Minibinder design against a thioredoxin domain-containing protein

The binder covered a broad surface of a thioredoxin domain-containing protein from Hyphomicrobiales: an N-terminal helix, proline-containing loops, and neighbouring helices bearing both hydrophobic and charged side chains. The starting design had 72 residues in three helices. All structures and effects on binding here are estimates from structure prediction, not measurements.

Target sequence: MTFAVLTRRGAIAGIAAALTASTTLAQAEDPPAVTLDKLLEATDVPDLWIGDPTAKVTIVEYASLTCTHCARFHEDVWPELRKRYVDTGKIRFVLREFPLDPLSLAAFMLARAAGADRREAYVDAFFRKQSEWAFNGRPLDTMPALTAQLGMKREEFDAVLKNEALLTSISQVRVRAQSQFGVNSTPTFFVGTERLVGARPIANFEAAIAAQG

Starting binder: MNFLEMLKLYEKLNKEFIKVVDKIEAGEITEEDKEKFRRLVRKMFKIHKETQPEFKEKLDEKEKELLSVVDN

In silico complex, binder last:
């Protein structure tokens, strides 16, 4: 990001940074107790777990595809965390939608609509190319160009973004995260029941994983 | 208005918002530009509140904060 983009993002961040406050003021001083049973409870909006389903330690990430700290975690931490802990069967991992703006909501709708076998590739592409679609003023040109590279036809793109049931489902994931688990910013992680807020180095995840015993 | 139509509107508003921000950064802002900035902020925040009704109070606070950028 150039200085000029960061300055514009400063003003735009005032619009997009919607989620630090008034809905959480009473809850921020006294966040709800989080139990593993409630956190992992199946809903009608299914999770896409990555890793061995028998892994004893879980990591849940609440993220926005337009959040720059989420993209930095995805770039700087996730590849090593996946290699060392997920791919070895030590943990299993899920990203849950916490869209901070209409563009992130759209991107999550597109990723879910691609199907479970393609969702990770869509999320990866949206994070890796975040600056190319989220912050350029032309997302409705650049998002379908990106999803076309991933095999989505334009007619499908338009149909997905008109799917009201899908929009409602993803919005419910965010509402549940805020109301039941006190999530008010992204990225927010639960390593077991331990809350980690923000893009943290891998050492913080390693310590939290070890603490789950 | 469906969600895709809302995104098209949001994109148009965002394009115009970026142009006004560029004028603010360049020190070229007029009173007409300040009114356009306020109108764009209000329209964009209406969309945010419609898509995130659970955060209306926080969005109201952020909207007021952003509107104050061009006060004086």
């Amino acid at each position: 990001m150039t200085f000029a983009v960061l300055t514009r993002r400063g003003a735009i961040a005032g619009i997009a940074a919607a989620l630090t406050a008034s809905t959480t003021l009473a809850q921020a001083e006294d966040p709800p107790a989080v139990t593993l049973d409630k956190l992992l409870e199946a809903t009608d909006v299914p999770d896409l777990w990555i890793g061995d389903p028998t892994a004893k330690v879980t990591i849940v990430e609440y993220a926005s595809l337009t959040c720059t700290h989420c993209a930095r975690f995805h770039e700087d931490v996730w590849p090593e965390l996946r290699k060392r802990y997920v791919d070895t069967g030590k943990i299993r991992f899920v990203l849950r939608e916490f869209p901070l703006d209409p563009l992130s909501l759209a991107a999550f709708m597109l990723a879910r609509a691609a199907g479970a076998d393609r969702r990770e590739a869509y999320v990866d592409a949206f994070f890796r190319k975040q600056s190319e679609w989220a912050f350029n003023g032309r997302p409705l040109d650049t998002m379908p160009a990106l999803t076309a590279q991933l095999g989505m036809k334009r007619e499908e793109f338009d149909a997905v973004l008109k799917n009201e049931a899908l929009l409602t489902s993803i919005s419910q994931v965010r509402v549940r995260a805020q109301s039941q688990f006190g999530v008010n910013s992204t990225p927010t992680f639960f390593v077991g029941t331990e809350r980690l807020v923000g893009a943290r180095p891998i050492a913080n995840f390693e310590a939290a994983i070890a603490a789950q015993g | 208005m469906n969600f895709l139509e809302m995104l098209k509107l949001y994109e148009k508003l965002n394009k115009e918002f970026i142009k006004v921000v560029d004028k603010i950064e360049a020190g070229e802002i007029t009173e007409e530009d300040k009114e356009k900035f306020r109108r764009l902020v209000r329209k964009m925040f209406k969309i945010h509140k419609e898509t995130q009704p659970e955060f209306k109070e926080k969005l109201d606070e952020k909207e007021k904060e952003l509107l104050s950028v061009v006060d004086n």

1. With L4M and E54L, the modelled interface deteriorated relative to the starting design. In the binder's first helix, Leu4 had packed against target Asp158, Leu161 and Lys162, while methionine reached only Leu161. Binder Glu54, in the loop after the second helix, gave up its salt bridge to target Arg174, and leucine merely grazed Gln178. Either loss could have been responsible.

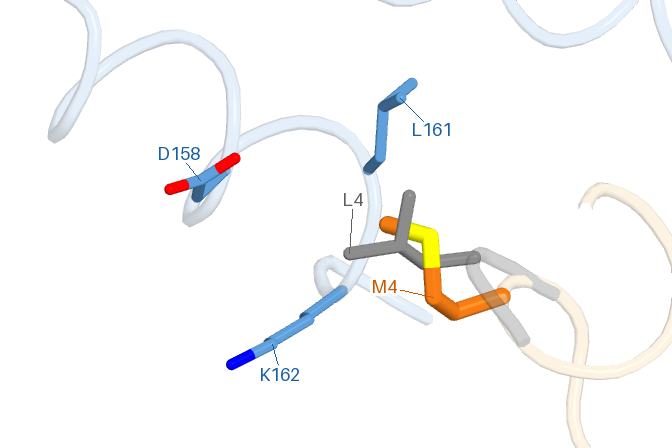
L4M beside target Asp158, Leu161 and Lys162, with the old side chain in gray, the new one in orange and target residues in blue. Here and below, any dashes link polar atoms that lie close in one sampled model; the text counts only contacts that most of the models share.

2. The next candidate carried L7E, K15L and T51S, and the modelled interface deteriorated sharply. No reliable binding arrangement was predicted. Binder Leu7 had rested on target Pro102, Ala106 and Leu140, a greasy patch that probably accommodated a carboxylate poorly, although the other changes could not be excluded.

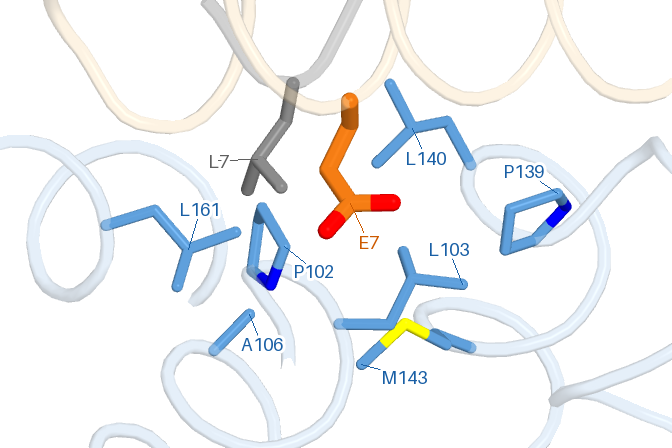
L7E laid onto the earlier design's pose, near target Pro102, Ala106 and Leu140.

3. I18D and E57P left the modelled interface about as good as before. Binder Ile18 had packed on target Arg8 and Ile12, whereas aspartate formed a salt bridge and a backbone hydrogen bond with Arg8. Proline, in the binder's third helix, met target Ala13, Gly14 and Ala26. The binder shifted, gaining some contacts and losing others, and the starting design was retained.

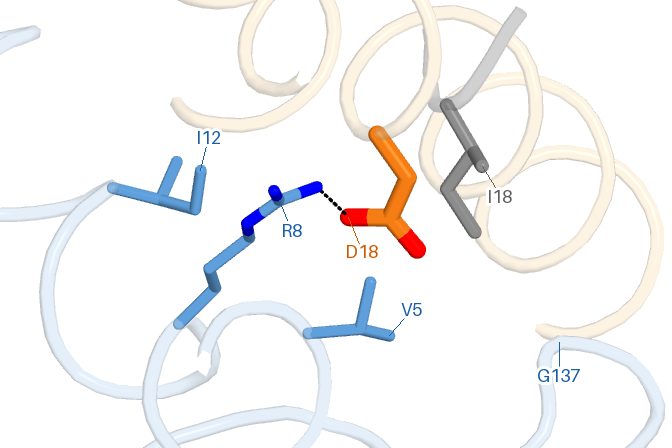
I18D with target Arg8 and Ile12.

4. The modelled interface deteriorated under F3V and F55L. Binder Phe3 had lain among target Pro102, Leu105, Ala106, Met109, Leu161 and Leu167. Valine lost Pro102, though its backbone hydrogen-bonded to Leu161. In the binder's loop, Leu55 kept target Phe98 but lost Thr23, Arg174 and Gln178. The smaller side chains may have covered these surfaces too sparsely.

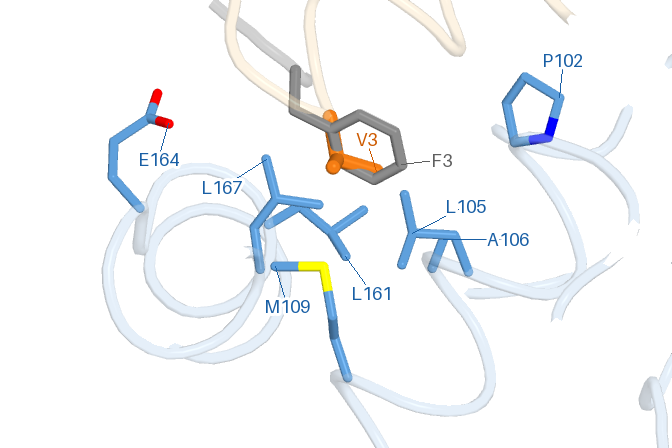
F3V among target Pro102, Leu105, Ala106, Met109, Leu161 and Leu167.

5. L7W, E57W and L66F together made the modelled interface deteriorate severely. Again the binder could not be placed with confidence. Tryptophan may have been too bulky for the patch under binder Leu7, but Leu66, which had touched target Ile15, and Glu57, which had no stable partner, were also enlarged.

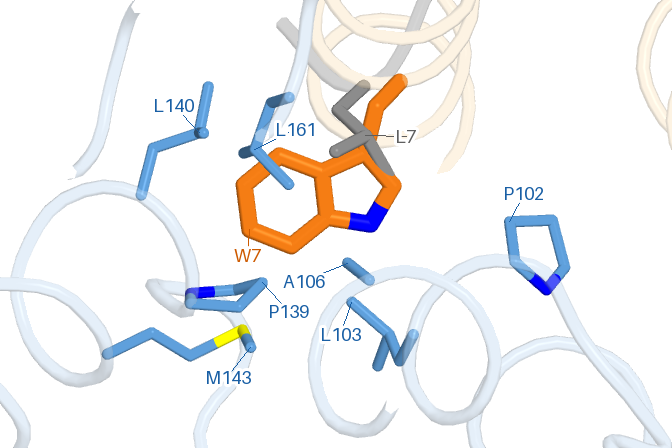
L7W with target Pro102, Ala106 and Leu140.

6. With F17Y, T51V and V69I, the modelled interface improved. Binder Tyr17 kept phenylalanine's packing on target Ala11 and Ile15, added Ile12, and hydrogen-bonded to the Ala11 backbone. Val51, in the binder's second helix, retained its backbone hydrogen bond to target Arg174 and added packing on Asp101 and Pro102. Binder Ile69 reached target Leu6. Broader packing plausibly helped, and this became the best design so far.

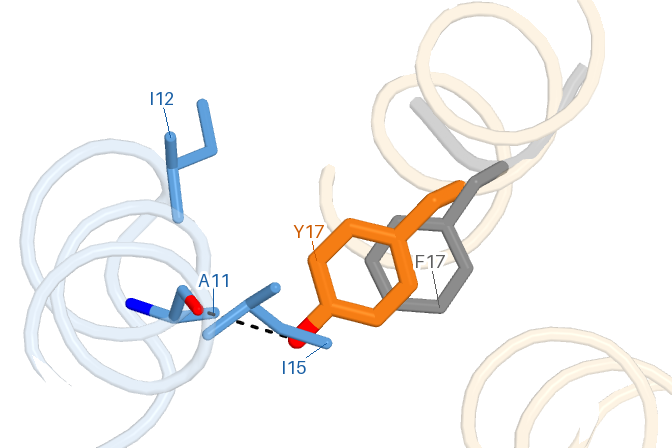
F17Y against target Ala11, Ile12 and Ile15.

7. Y17F and I29V made no appreciable difference to the modelled interface. Binder Phe17 lost the hydrogen bond but still packed on target Ala11, Ile12 and Ile15, and binder position 29 had no stable contact in either form. The hydroxyl therefore seemed dispensable, pointing to Val51 or Ile69 for the previous gain. Candidate 6 remained the best design so far.

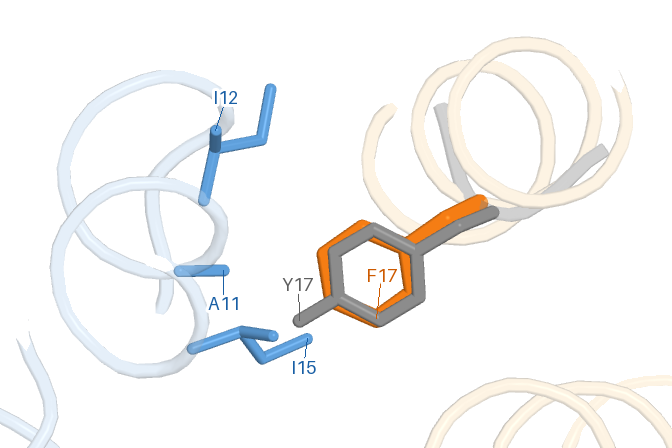
Y17F beside target Ala11, Ile12 and Ile15.

8. When I29L was paired with F55Y, the modelled interface deteriorated. Binder Tyr55 gained a hydrogen bond to the target Val183 backbone but stopped packing on Arg174, and binder His48 lost its bond to the target Leu100 backbone. As binder Leu29 made no stable contact, the added hydroxyl was the likelier cause, perhaps by repositioning the ring.

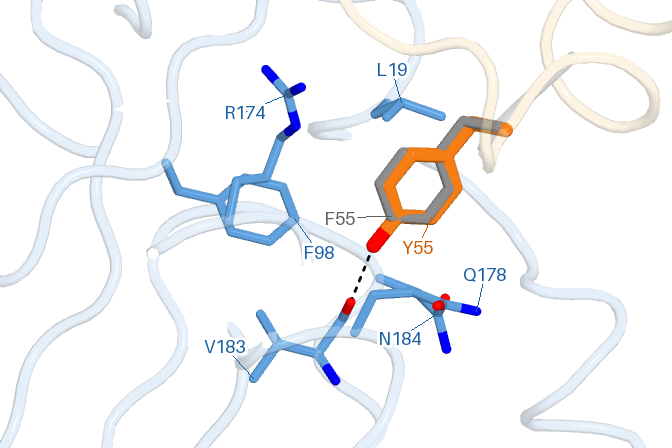
F55Y with target Phe98, Arg174, Gln178 and Val183.

9. E11D and E25N, both in the first helix, also caused the modelled interface to deteriorate. Binder Glu11 had lain along target Arg138, Pro139 and Leu140, hydrogen-bonding to the Leu140 backbone. Aspartate, equal in charge but one methylene shorter, lost that bond and the Arg138 contact. Binder Asn25 lost target Thr7, so the blame could not be apportioned.

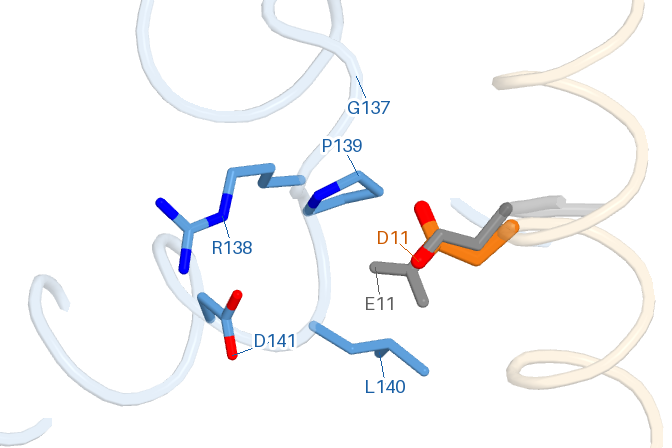
E11D at the target loop containing Arg138, Pro139 and Leu140.

10. For V51H with K62L, the modelled interface deteriorated. Binder His51 kept the backbone bond to target Arg174 and the packing on Pro102, but exchanged Asp101 for Leu105. In the third helix, binder Lys62 had touched target Ala18 and hydrogen-bonded to Ser22, while leucine only packed on Leu19. Binder Tyr17 also lost target Ile12 and Ile15, suggesting a wider disturbance.

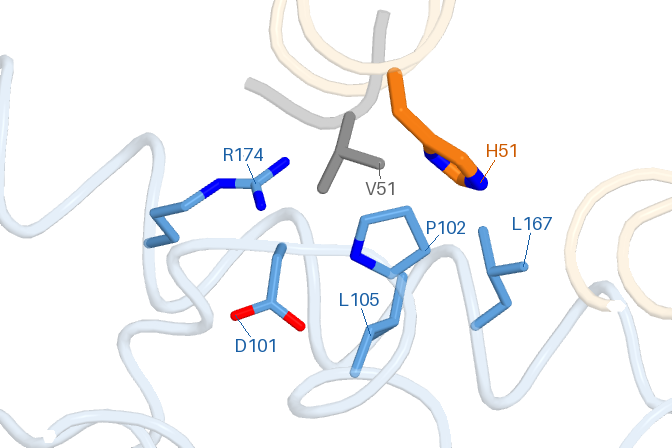
V51H near target Asp101, Pro102, Leu105 and Arg174.

11. A large deterioration of the modelled interface followed E11N and K62R. Binder Asn11 preserved the hydrogen bond to the target Leu140 backbone but lacked glutamate's charge and its contact with Arg138. Binder Arg62 stayed on target Ala18 and bonded to the Gly14 backbone instead of Ser22. Keeping the Leu140 bond was evidently insufficient in this combination.

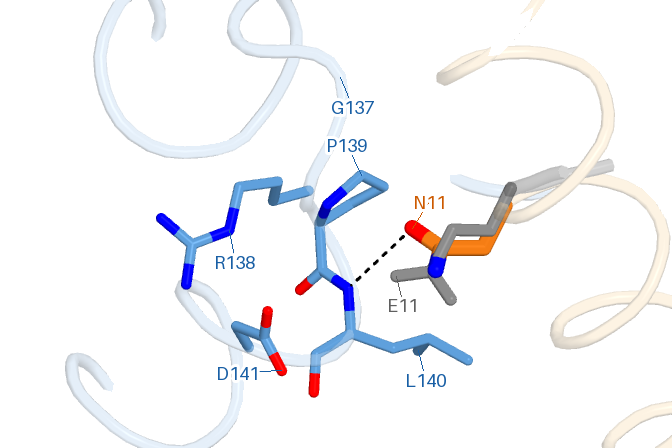
E11N beside target Arg138, Pro139 and Leu140.

12. E11D was next combined with I69V, and the modelled interface deteriorated greatly. Binder Asp11 again missed target Arg138 and the Leu140 hydrogen bond, and binder Met6 and Ile47 came away from target Pro102. Binder Val69 still touched target Leu6, which made position 11 the stronger suspect.

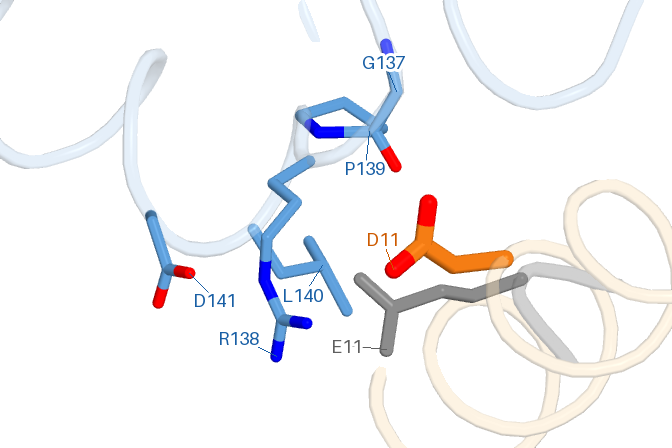
E11D with target Arg138, Pro139 and Leu140.

13. With K8I and E11D, the modelled interface deteriorated steeply. Binder Ile8 packed on target Leu140 as lysine had, but Asp11 lost Arg138, Pro139 and the hydrogen bond. Every candidate with a shorter residue at binder position 11 had lost Arg138 and fared worse. This suggested that glutamate's reach mattered, although it was never replaced alone.

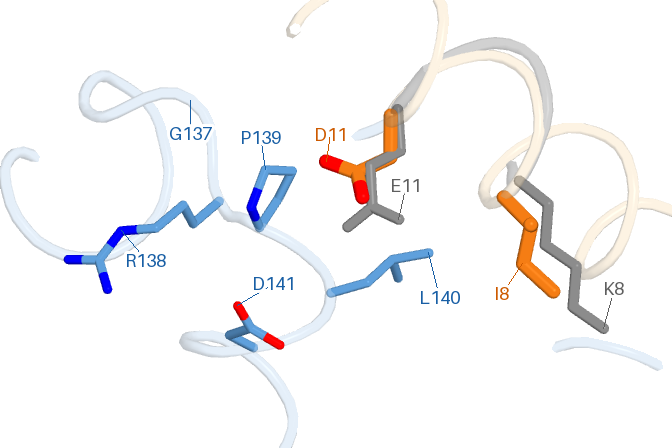
E11D and K8I near target Arg138, Pro139 and Leu140.

14. K8H, E54T and F55E brought a major deterioration of the modelled interface. Binder His8 stayed on target Leu140. Binder Thr54 touched target Val175, and the salt bridge to Arg174 passed to binder Glu55. Without the ring, however, position 55 lost target Leu19, Phe98, Gln178 and Asn184, packing that a relocated charge pair probably could not replace.

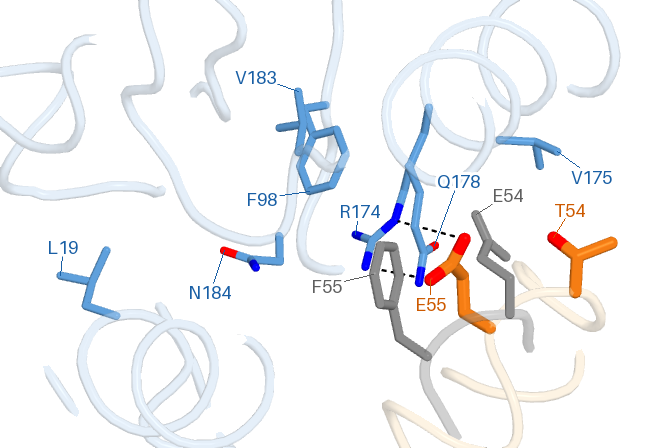
F55E and E54T with target Phe98, Arg174, Val175 and Gln178.

15. The modelled interface deteriorated with I18V and D22L, both in the first helix. Binder Ile18 had packed on target Arg8, Ile12 and Asn136, but the shorter valine held no stable contact. Binder Leu22 reached target Ile12 at the expense of aspartate's salt bridge to Arg8. Leaving that arginine without either partner may have been costly.

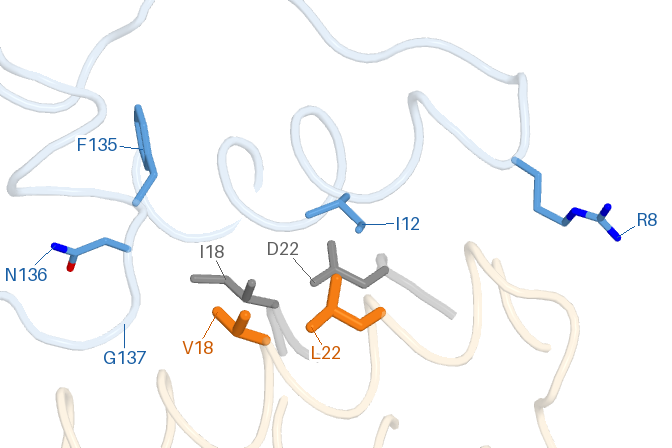
I18V and D22L near target Arg8, Ile12 and Asn136.

16. After two charge reversals, K8E and K58E, the modelled interface improved. In the third helix, binder Lys58 had packed on target Thr23 and Asn184. Glutamate instead formed a salt bridge with Arg174 and a hydrogen bond with Gln178, a plausible source of the gain. Binder Glu8 still packed on target Leu140, and its share was unclear. Both changes entered the best design so far.

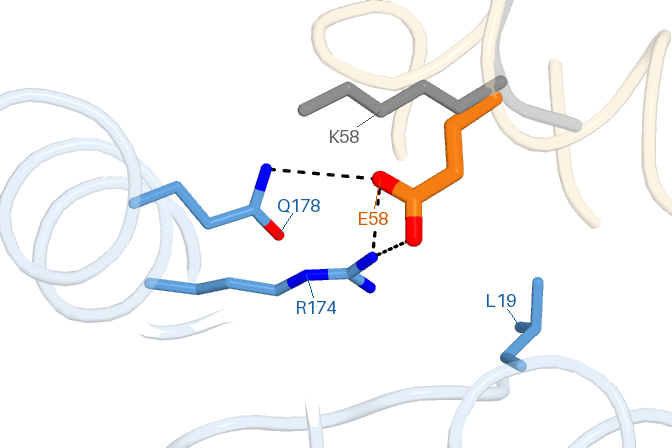
K58E with target Arg174 and Gln178, the old binder laid onto the new pose.

17. N14L and L59Y were then added, and the modelled interface improved. Binder Asn14 had only brushed target Gly137, whereas leucine packed on Gly137 and Pro139. Binder Leu59 had no stable contact, but tyrosine packed on target Ala17 and Leu100 and hydrogen-bonded to Arg174 and the Leu100 backbone. Together these contacts apparently outweighed the loss of binder Glu58's salt bridge, and both changes were kept.

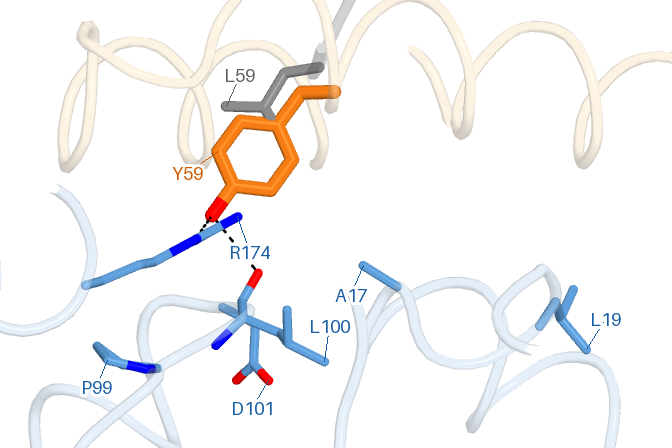
L59Y among target Ala17, Leu100 and Arg174.

Candidate 17 was the best overall, carrying K8E, N14L, F17Y, T51V, K58E, L59Y and V69I. Its modelled interface was confidently predicted and greatly improved over the start.

Final binder: MNFLEMLELYEKLLKEYIKVVDKIEAGEITEEDKEKFRRLVRKMFKIHKEVQPEFKEEYDEKEKELLSIVDN

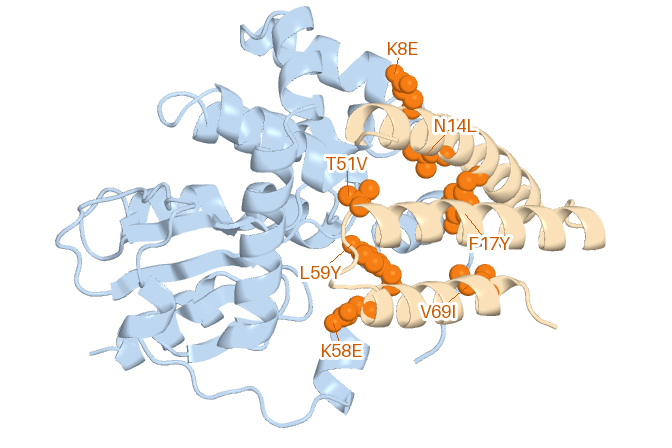
The final complex, with the target pale blue, the binder pale orange and side chains that differ from the start as orange spheres.

The predictions favored a first helix with Phe3 and Leu7 on the target's hydrophobic surface around Pro102, Ala106 and Leu140, and Glu11 and Leu14 along the target's Gly137 to Leu140 loop. Against the target's N-terminal helix, they favored an aromatic ring at binder position 17, with Ile18 on target Ile12 and Asp22 paired with target Arg8. Around target Leu100, Arg174 and Gln178, the preferred binder combination was Phe55, Glu58 and Tyr59, mixing aromatic packing with hydrogen bonds. Val51 and Ile69 accompanied a gain, though only Ile69 kept a stable target contact in the final model.

Since changes always came in groups, the cautions rest on inference. The predictions argued against charge or great bulk at binder position 7, shorter side chains at 3, 11 and 18, and replacing Phe55, even with tyrosine. A new hydrogen bond or salt bridge did not by itself ensure a better modelled interface, especially where existing packing was lost.